# Tuning a nanobody against a Lactobacillus phage tail protein

A tryptophan stood out at the binding site on this Lactobacillus phage tail protein, offering both a broad aromatic ring and a backbone open to hydrogen bonds. The binder was a nanobody. Every structure and outcome described here came from computational prediction, and binding was never measured.

Target sequence: MKQATLKASNVLNRDFTIKDTGANVKILATSLNKIFGATNKLSAEVDKGKDHTWVDYSLVIADQVYSGLVELLHLDKEDAKKLEENMSYSEVFDFYKKMVNDFLQMEVPEVNTLNLDSTENEGEKQDPKEQED

Starting nanobody: QVQLVESGGGLVQAGGSLRLSCAASGFTLSNNIAHWYRQAPGKEREWVAAILFDDGFTHYADSVKGRFTISRDNAKNTVYLQMNSLKPEDTAVYYCNVIHFFSSGRVRSYWGQGTQVTVSS

Computed backbone of the complex, before any changes:
Amino acid sequence: MKQATLKASNVLNRDFTIKDTGANVKILATSLNKIFGATNKLSAEVDKGKDHTWVDYSLVIADQVYSGLVELLHLDKEDAKKLEENMSYSEVFDFYKKMVNDFLQMEVPEVNTLNLDSTENEGEKQDPKEQED
Amino acid sequence: QVQLVESGGGLVQAGGSLRLSCAASGFTLSNNIAHWYRQAPGKEREWVAAILFDDGFTHYADSVKGRFTISRDNAKNTVYLQMNSLKPEDTAVYYCNVIHFFSSGRVRSYWGQGTQVTVSS
């Protein structure tokens, strides 16, 4: 049985060990589907002309990761707040990512800020006057 | 100049397979979100499949799950849709869409012109 551990005793007064039971796999898979829904909503808004940034995508992904962990770890509202406010995000995200990788053999979507395209102004020909009604 | 060009559509018998390609130019298919959509005559455009970012998270509409596979080849700057076990109801124009991220923070949505898929019974 595969498992992953979040060391949270300094913040939540316990560590969490989650095993790849059918119930946990269902919660994790549902959480991953919610990430898709959140990013798809942003993409639809971009397609309608709303001015989003890649930070917005990272934020909605993070929100769904936290929501999924609250469910998976069975956290009450107080502990959910402590998880988000008092735990290292990178440790929390790595824990989530490890479970998705190991239990589902899948990847977690994330924006890679080191590989962002720097060519927008050089490769884009957009004349504001061409957008007149 | 940014362009997405779909190809690989055509006429195929029910139960057959097709592989659609979406070739990108003017930007690199890396660290972005690619989608396939389709639109049948007289119907609204519907989402079919997505592949998110470089890690390759994929998601599918229920109607195509298990039959279609989205993939990406960064070396060829191309997104693919492998369509197996085709049904007449898969008949549509298929569109490639890419949501591309820039270091400036900006996000842009690019669309291809579409490629026709016709599945005969």

Numbering runs sequentially along each chain, without an antibody scheme. In the starting nanobody, the first working design, CDR2 covered the target's Phe36 and Pro109. CDR3 met the tryptophan, target Trp54, and reached an acidic stretch around target Glu120.

## H35G, S103D and R106Y

The mutant carrying H35G, S103D and R106Y came out far behind in the prediction. Binder His35 had only grazed the target, but Ser103 had hydrogen-bonded to target Asp117 and Arg106 had formed a salt bridge with target Glu120. An aspartate may have been repelled by this acidic stretch, although no reliable pose emerged to show it.

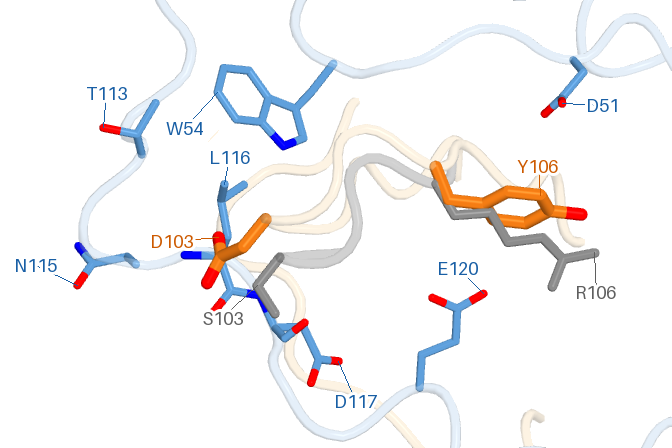
R106Y and S103D are overlaid on the earlier pose near target Asp117 and Glu120, with old side chains gray, new ones orange and target residues blue. The close-ups each come from a single predicted structure, whose polar contacts are dashed; some don't hold up in repeat predictions, and the text doesn't count them.

## F53W, S103D and R108P

With F53W, S103D and R108P, the modelled interaction got much weaker. Binder Phe53 had nestled against target Ile61 and Pro109 through Val111, while binder Arg108 had paired with target Glu120 and Glu124. Proline cannot make those salt bridges, and Asp103 again added negative charge. The mutant's placement was uncertain, and no single replacement could be blamed.

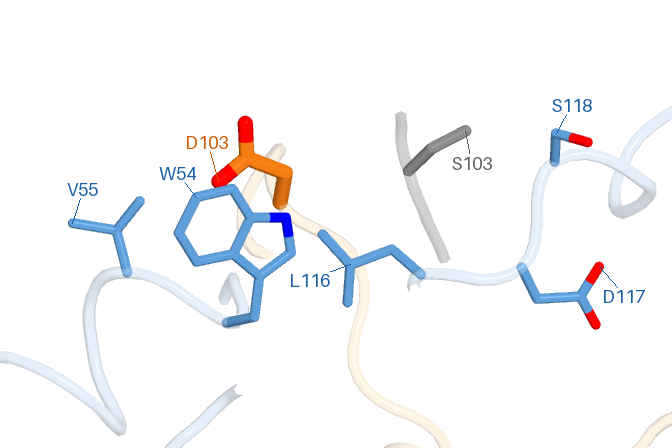
S103D is superimposed on the earlier pose beside target Leu116, Asp117 and Ser118.

## I33F, L52N, F102P and S103R

Combining I33F, L52N, F102P and S103R put the mutant far behind in the prediction, without a dependable pose. Binder Ile33 had touched target Tyr57, and binder Leu52 had rested on target Phe36 and Pro109, a greasy surface probably ill suited to asparagine. Proline may also have disturbed the backbone bonds from binder Phe102 and Ser103 to target Trp54 and Asp117.

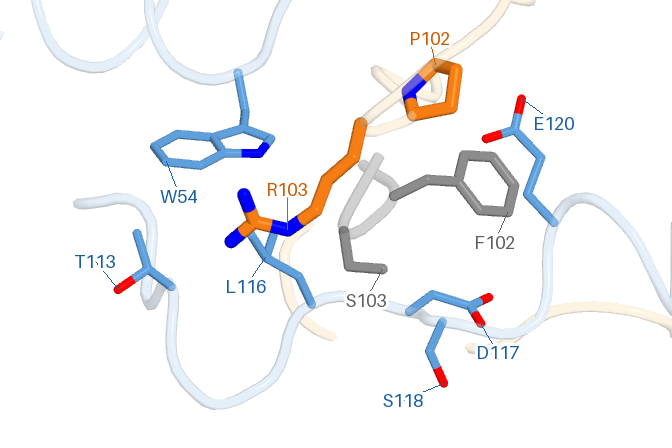
S103R and F102P are laid onto the earlier pose near target Trp54, Asp117 and Glu120.

## L52P, F53P, D55G and S104F

L52P, F53P, D55G and S104F greatly weakened the modelled interaction. The new contacts could not be established, but adjacent prolines and a glycine plausibly reshaped CDR2 where it had met target Phe36 and Pro109. Phenylalanine also lacked the hydroxyl that binder Ser104 had offered to target Glu120.

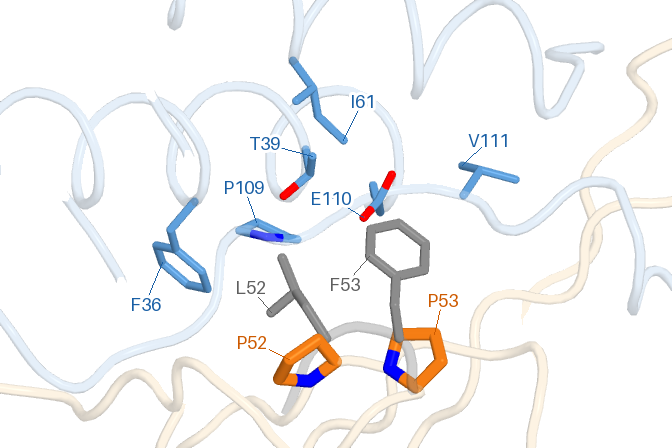
F53P and L52P are overlaid on the earlier pose by target Phe36, Pro109 and Val111.

## F57V, F101I and V107E

The prediction placed the F57V, F101I and V107E mutant far behind and left its position unsettled. Binder Phe57 had covered target Leu32, Phe36, Met106 and Pro109, binder Phe101 had leaned on target Trp54 and Tyr57, and binder Val107 had sat against target Val46. Shrinking the aromatics and adding a charge likely spoiled this largely nonpolar fit.

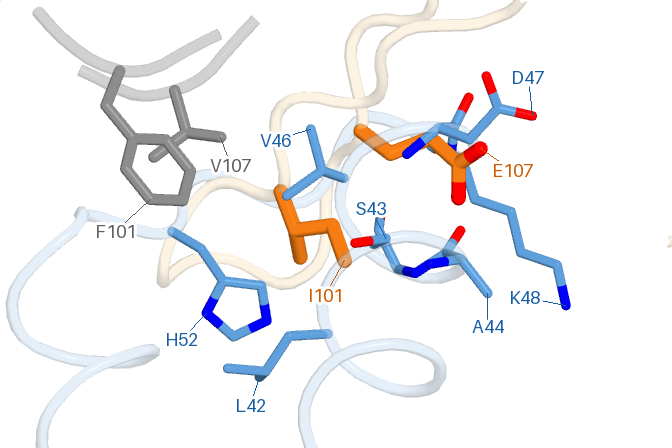
F101I and V107E are mapped onto the earlier pose near target Ser43, Val46, Asp47 and His52.

## R106T

R106T alone came out ahead in the prediction and entered the working design. Binder Arg106 gave up its salt bridge to target Glu120, and the threonine instead lay against target Glu122 and hydrogen-bonded to it. Elsewhere, binder Arg108 gained contact with target Lys125, and the backbone of binder Trp111 bonded to target Gln126. The shorter polar side chain may have let this target segment settle closer.

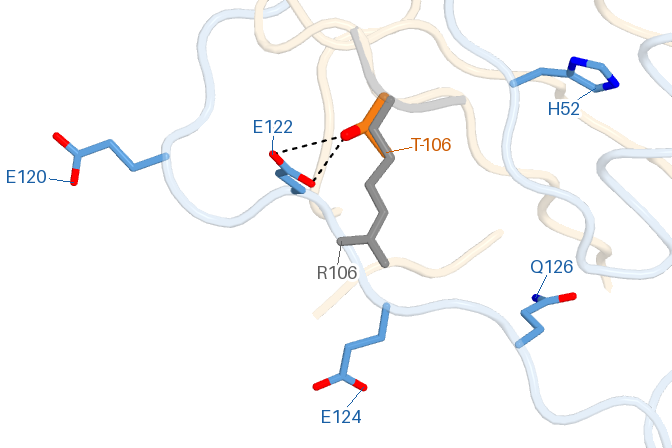
R106T is shown with target Glu120, Glu122 and Gln126.

## L52F

L52F made the modelled interaction weaker than that of the new working design. The ring met the same target residues as leucine, Phe36 and Pro109, while other contacts disappeared, including that of binder Ala50 with target Phe36. The extra bulk perhaps displaced its neighbours without finding new partners.

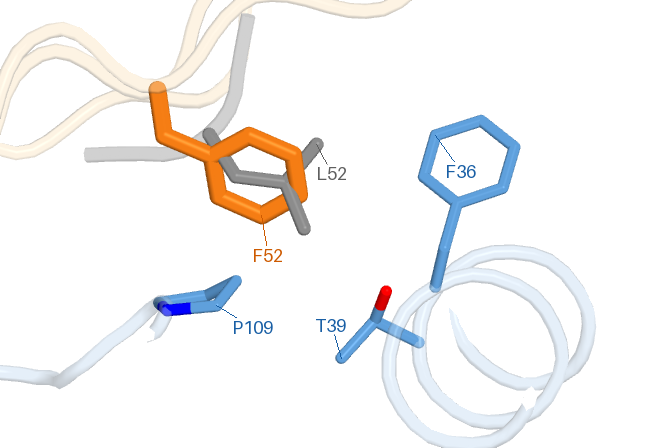
L52F appears beside target Phe36, Thr39 and Pro109.

## N31R, L52R, T106L and S109N

N31R, L52R, T106L and S109N together fell far behind in the prediction. Binder Asn31, Thr106 and Ser109 had hydrogen-bonded to target Asn112, Glu122 and Asp47, respectively. Disturbing those bonds while bringing a charge toward target Phe36 could explain the loss, but the pose was too uncertain to tell.

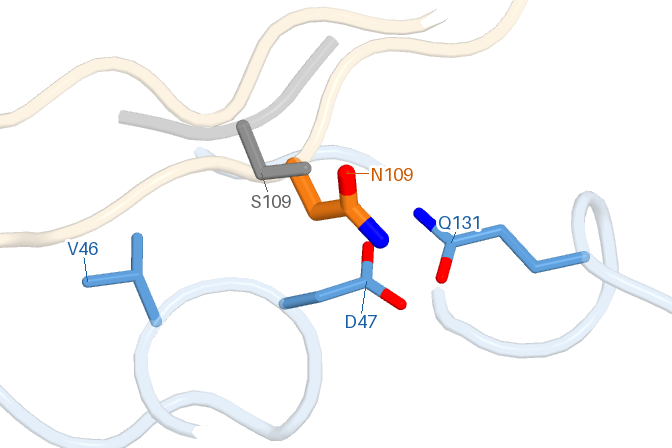
S109N is superimposed on the earlier pose near target Val46 and Asp47.

## D55S

D55S left the modelled interaction essentially unchanged and was not kept. Binder Asp55 had brushed target Glu107, and serine made similarly faint contact with target Glu107 through Pro109. Any relief of charge repulsion may have been offset by binder Phe57 losing contact with target Phe36.

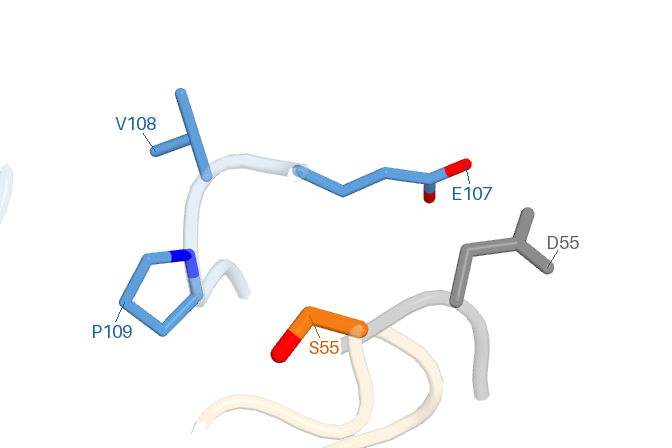
D55S is drawn with target Glu107, Val108 and Pro109.

## D54Y, S103P and T106R

The modelled interaction became far weaker with D54Y, S103P and T106R. Binder Tyr54 only skimmed target Asn112, and the restored arginine lost threonine's bond to target Glu122 without recovering its old salt bridge. Binder Pro103 still touched target Leu116 but no longer bonded to target Asp117, possibly because proline lacks both a hydroxyl and a backbone NH.

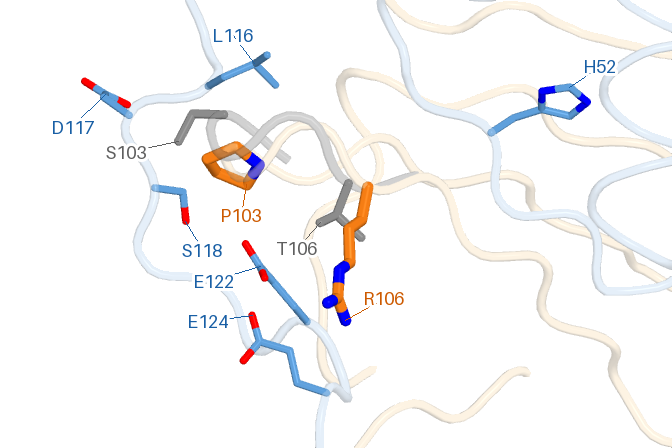
S103P and T106R appear with target His52, Leu116, Asp117 and Glu122.

## L52F, D54Y and D55S

The L52F, D54Y and D55S mutant came out ahead in the prediction and became the working design, retaining R106T. Binder Phe52 kept target Phe36 and Pro109 and now reached Thr39, Glu110 and Val111 too. Where binder Asp54 had lacked a steady partner, tyrosine lay along target Glu110 through Asn112 and hydrogen-bonded to the last. Binder Ser55 bonded to the backbone of target Val108, while binder Phe53 withdrew from this loop.

Alone, L52F had hurt and D55S had been neutral, and D54Y had appeared only in a losing combination. The replacements therefore seemed to cooperate, perhaps by refitting CDR2 while removing negative charge near target Glu107 and Glu110.

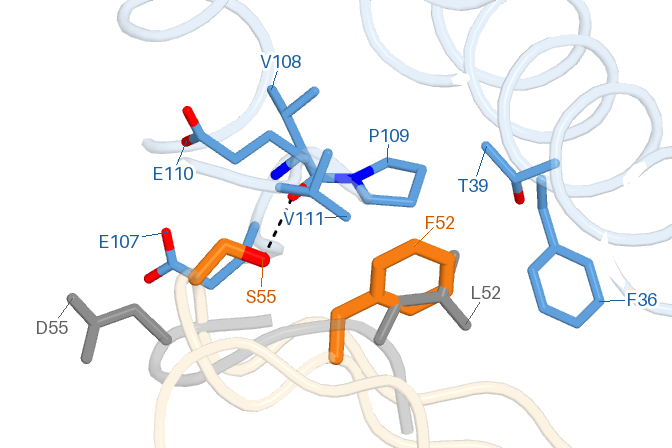
L52F and D55S are shown with target Phe36, Thr39 and Glu107 through Val111.

## G26Y, F57Y, I99L and S103I

G26Y, F57Y, I99L and S103I finished about level with the working design in the prediction and were set aside. Binder position 26 still had no steady partner, and binder Tyr57 kept the contacts of phenylalanine. Binder Leu99 added target Val46, and binder Ile103 made a backbone bond to target Asp117. Losses elsewhere, including contacts with target Val111, may have cancelled these gains.

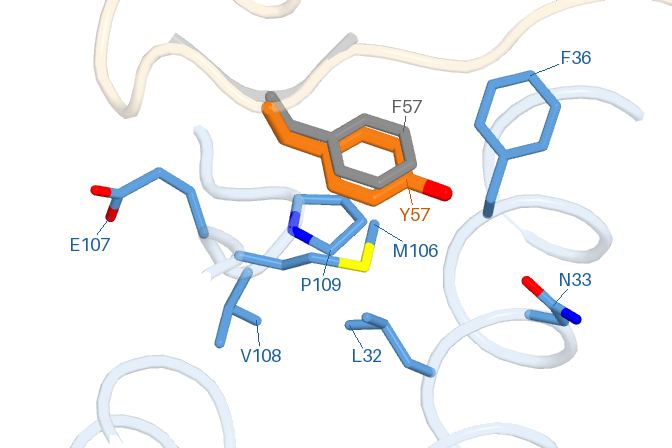
F57Y is drawn among target Leu32, Phe36, Met106 and Pro109.

## F27K

After F27K, the modelled interaction was about as strong as before, so the working design stood. Binder Phe27 had rested against target Glu120, whereas lysine lay against target Asp117 without a salt bridge. Binder His100 likewise switched its hydrogen bond from target Glu120 to Asp117, suggesting an exchange of comparable contacts.

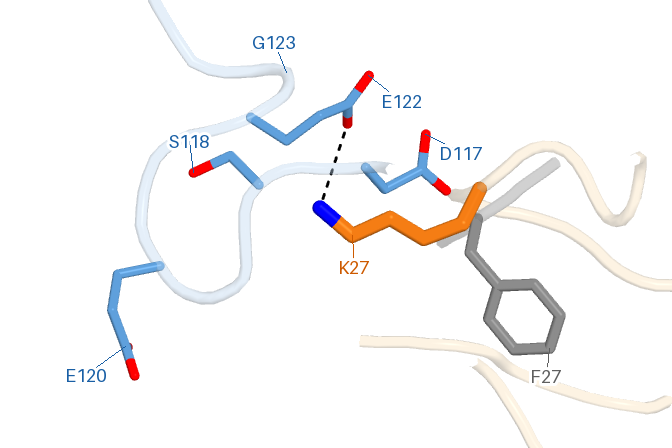
F27K appears near target Asp117 and Glu120.

## N31L

N31L made little difference in the prediction and was not adopted. Leucine kept contact with target Leu116 but lost target Val111 and Asn112, including the hydrogen bond to the latter's backbone. The contacts did not explain why this cost so little.

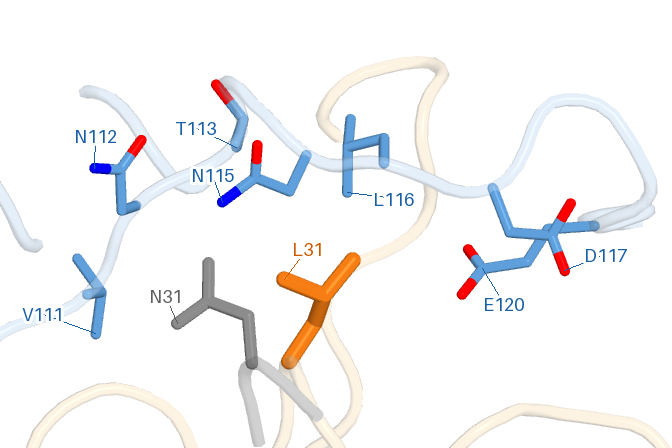
N31L is shown with target Val111, Asn112 and Leu116.

## F27I, S104P, G105N and R108H

F27I, S104P, G105N and R108H left the mutant far behind in the prediction. Binder position 27 lost target Glu120, and the links from binder Ser104 and Arg108 to target Glu122 vanished. So did the backbone bond between binder Gly105 and target Trp54, although binder Ser103 and Pro104 found new bonds to target Trp54 and Thr53. Adding proline and removing glycine may have forced a less suitable CDR3 turn.

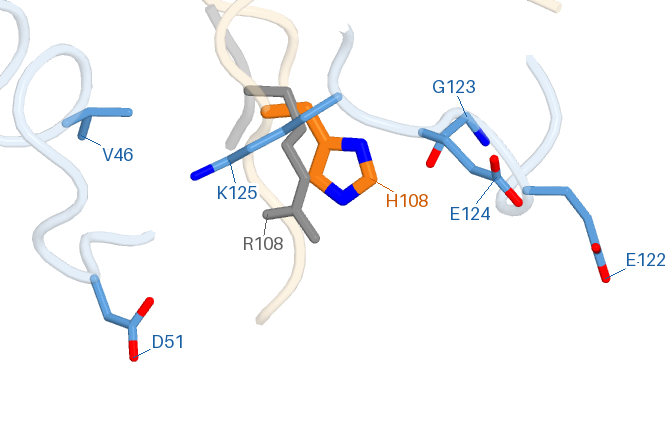
R108H is drawn near target Asp51, Glu122 and Lys125.

## T28I, F101K, F102L and S103A

With T28I, F101K, F102L and S103A, the modelled interaction got stronger, and all were kept. The pose shifted, leaving binder Ile28, Leu102 and Ala103 without steady contacts where their predecessors had engaged the target between Leu116 and Glu122. Binder Lys101 gave up target Tyr57 and Val111 but stayed against Trp54 and formed a salt bridge with Glu120.

Lysine plausibly suited this spot because its hydrocarbon stem can lie on a ring while its tip reaches an acid. Binder Asn31, Ile33 and Ile99 also gained contact with target Trp54, however, and no replacement could be credited alone.

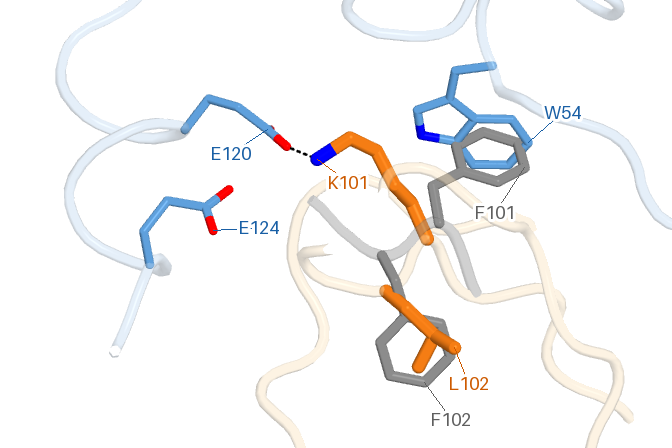
F101K and F102L are shown near target Trp54, Glu120 and Glu124, with the old binder laid onto the new pose.

## The final design

That mutant was the best overall, far ahead of the start in the prediction and with a confidently modelled interface. It carried T28I, L52F, D54Y, D55S, F101K, F102L, S103A and R106T.

Final sequence: QVQLVESGGGLVQAGGSLRLSCAASGFILSNNIAHWYRQAPGKEREWVAAIFFYSGFTHYADSVKGRFTISRDNAKNTVYLQMNSLKPEDTAVYYCNVIHKLASGTVRSYWGQGTQVTVSS

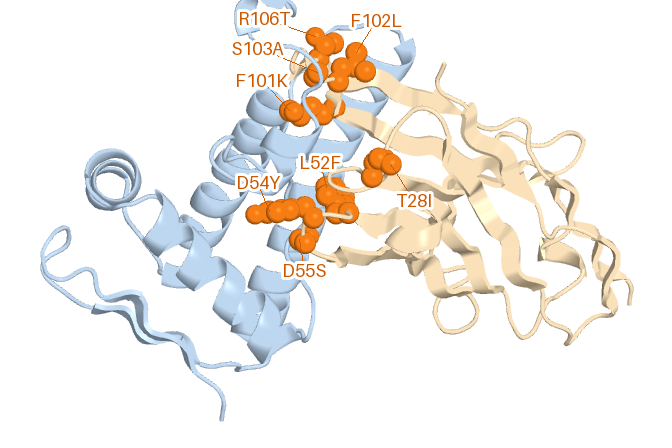
The whole final complex is shown with the target pale blue, the binder pale orange and side chains that differ from the start as orange spheres.

## What the target wanted from a binder

The predictions favored aromatic cover over target Phe36 and the loop around Pro109. On the binder, that meant phenylalanine or tyrosine at 57, with Phe52, Tyr54 and a small polar Ser55 introduced together.

Around target Trp54, they favored nonpolar binder side chains at 33, 99 and 107 and, in the final pose, a lysine at 101 that also reached target Glu120. Polar groups completed the interface: binder Ser109 and Trp111 bonded to target Asp47, and binder Arg108 paired with target Asp51. At binder position 106, threonine outperformed arginine despite the acidic surroundings.

The predictions disfavored combinations that put proline into CDR2 or CDR3, acids at binder positions 103 or 107, or polar side chains at binder position 52. Those replacements were never tested singly, so they are best read as patterns to avoid.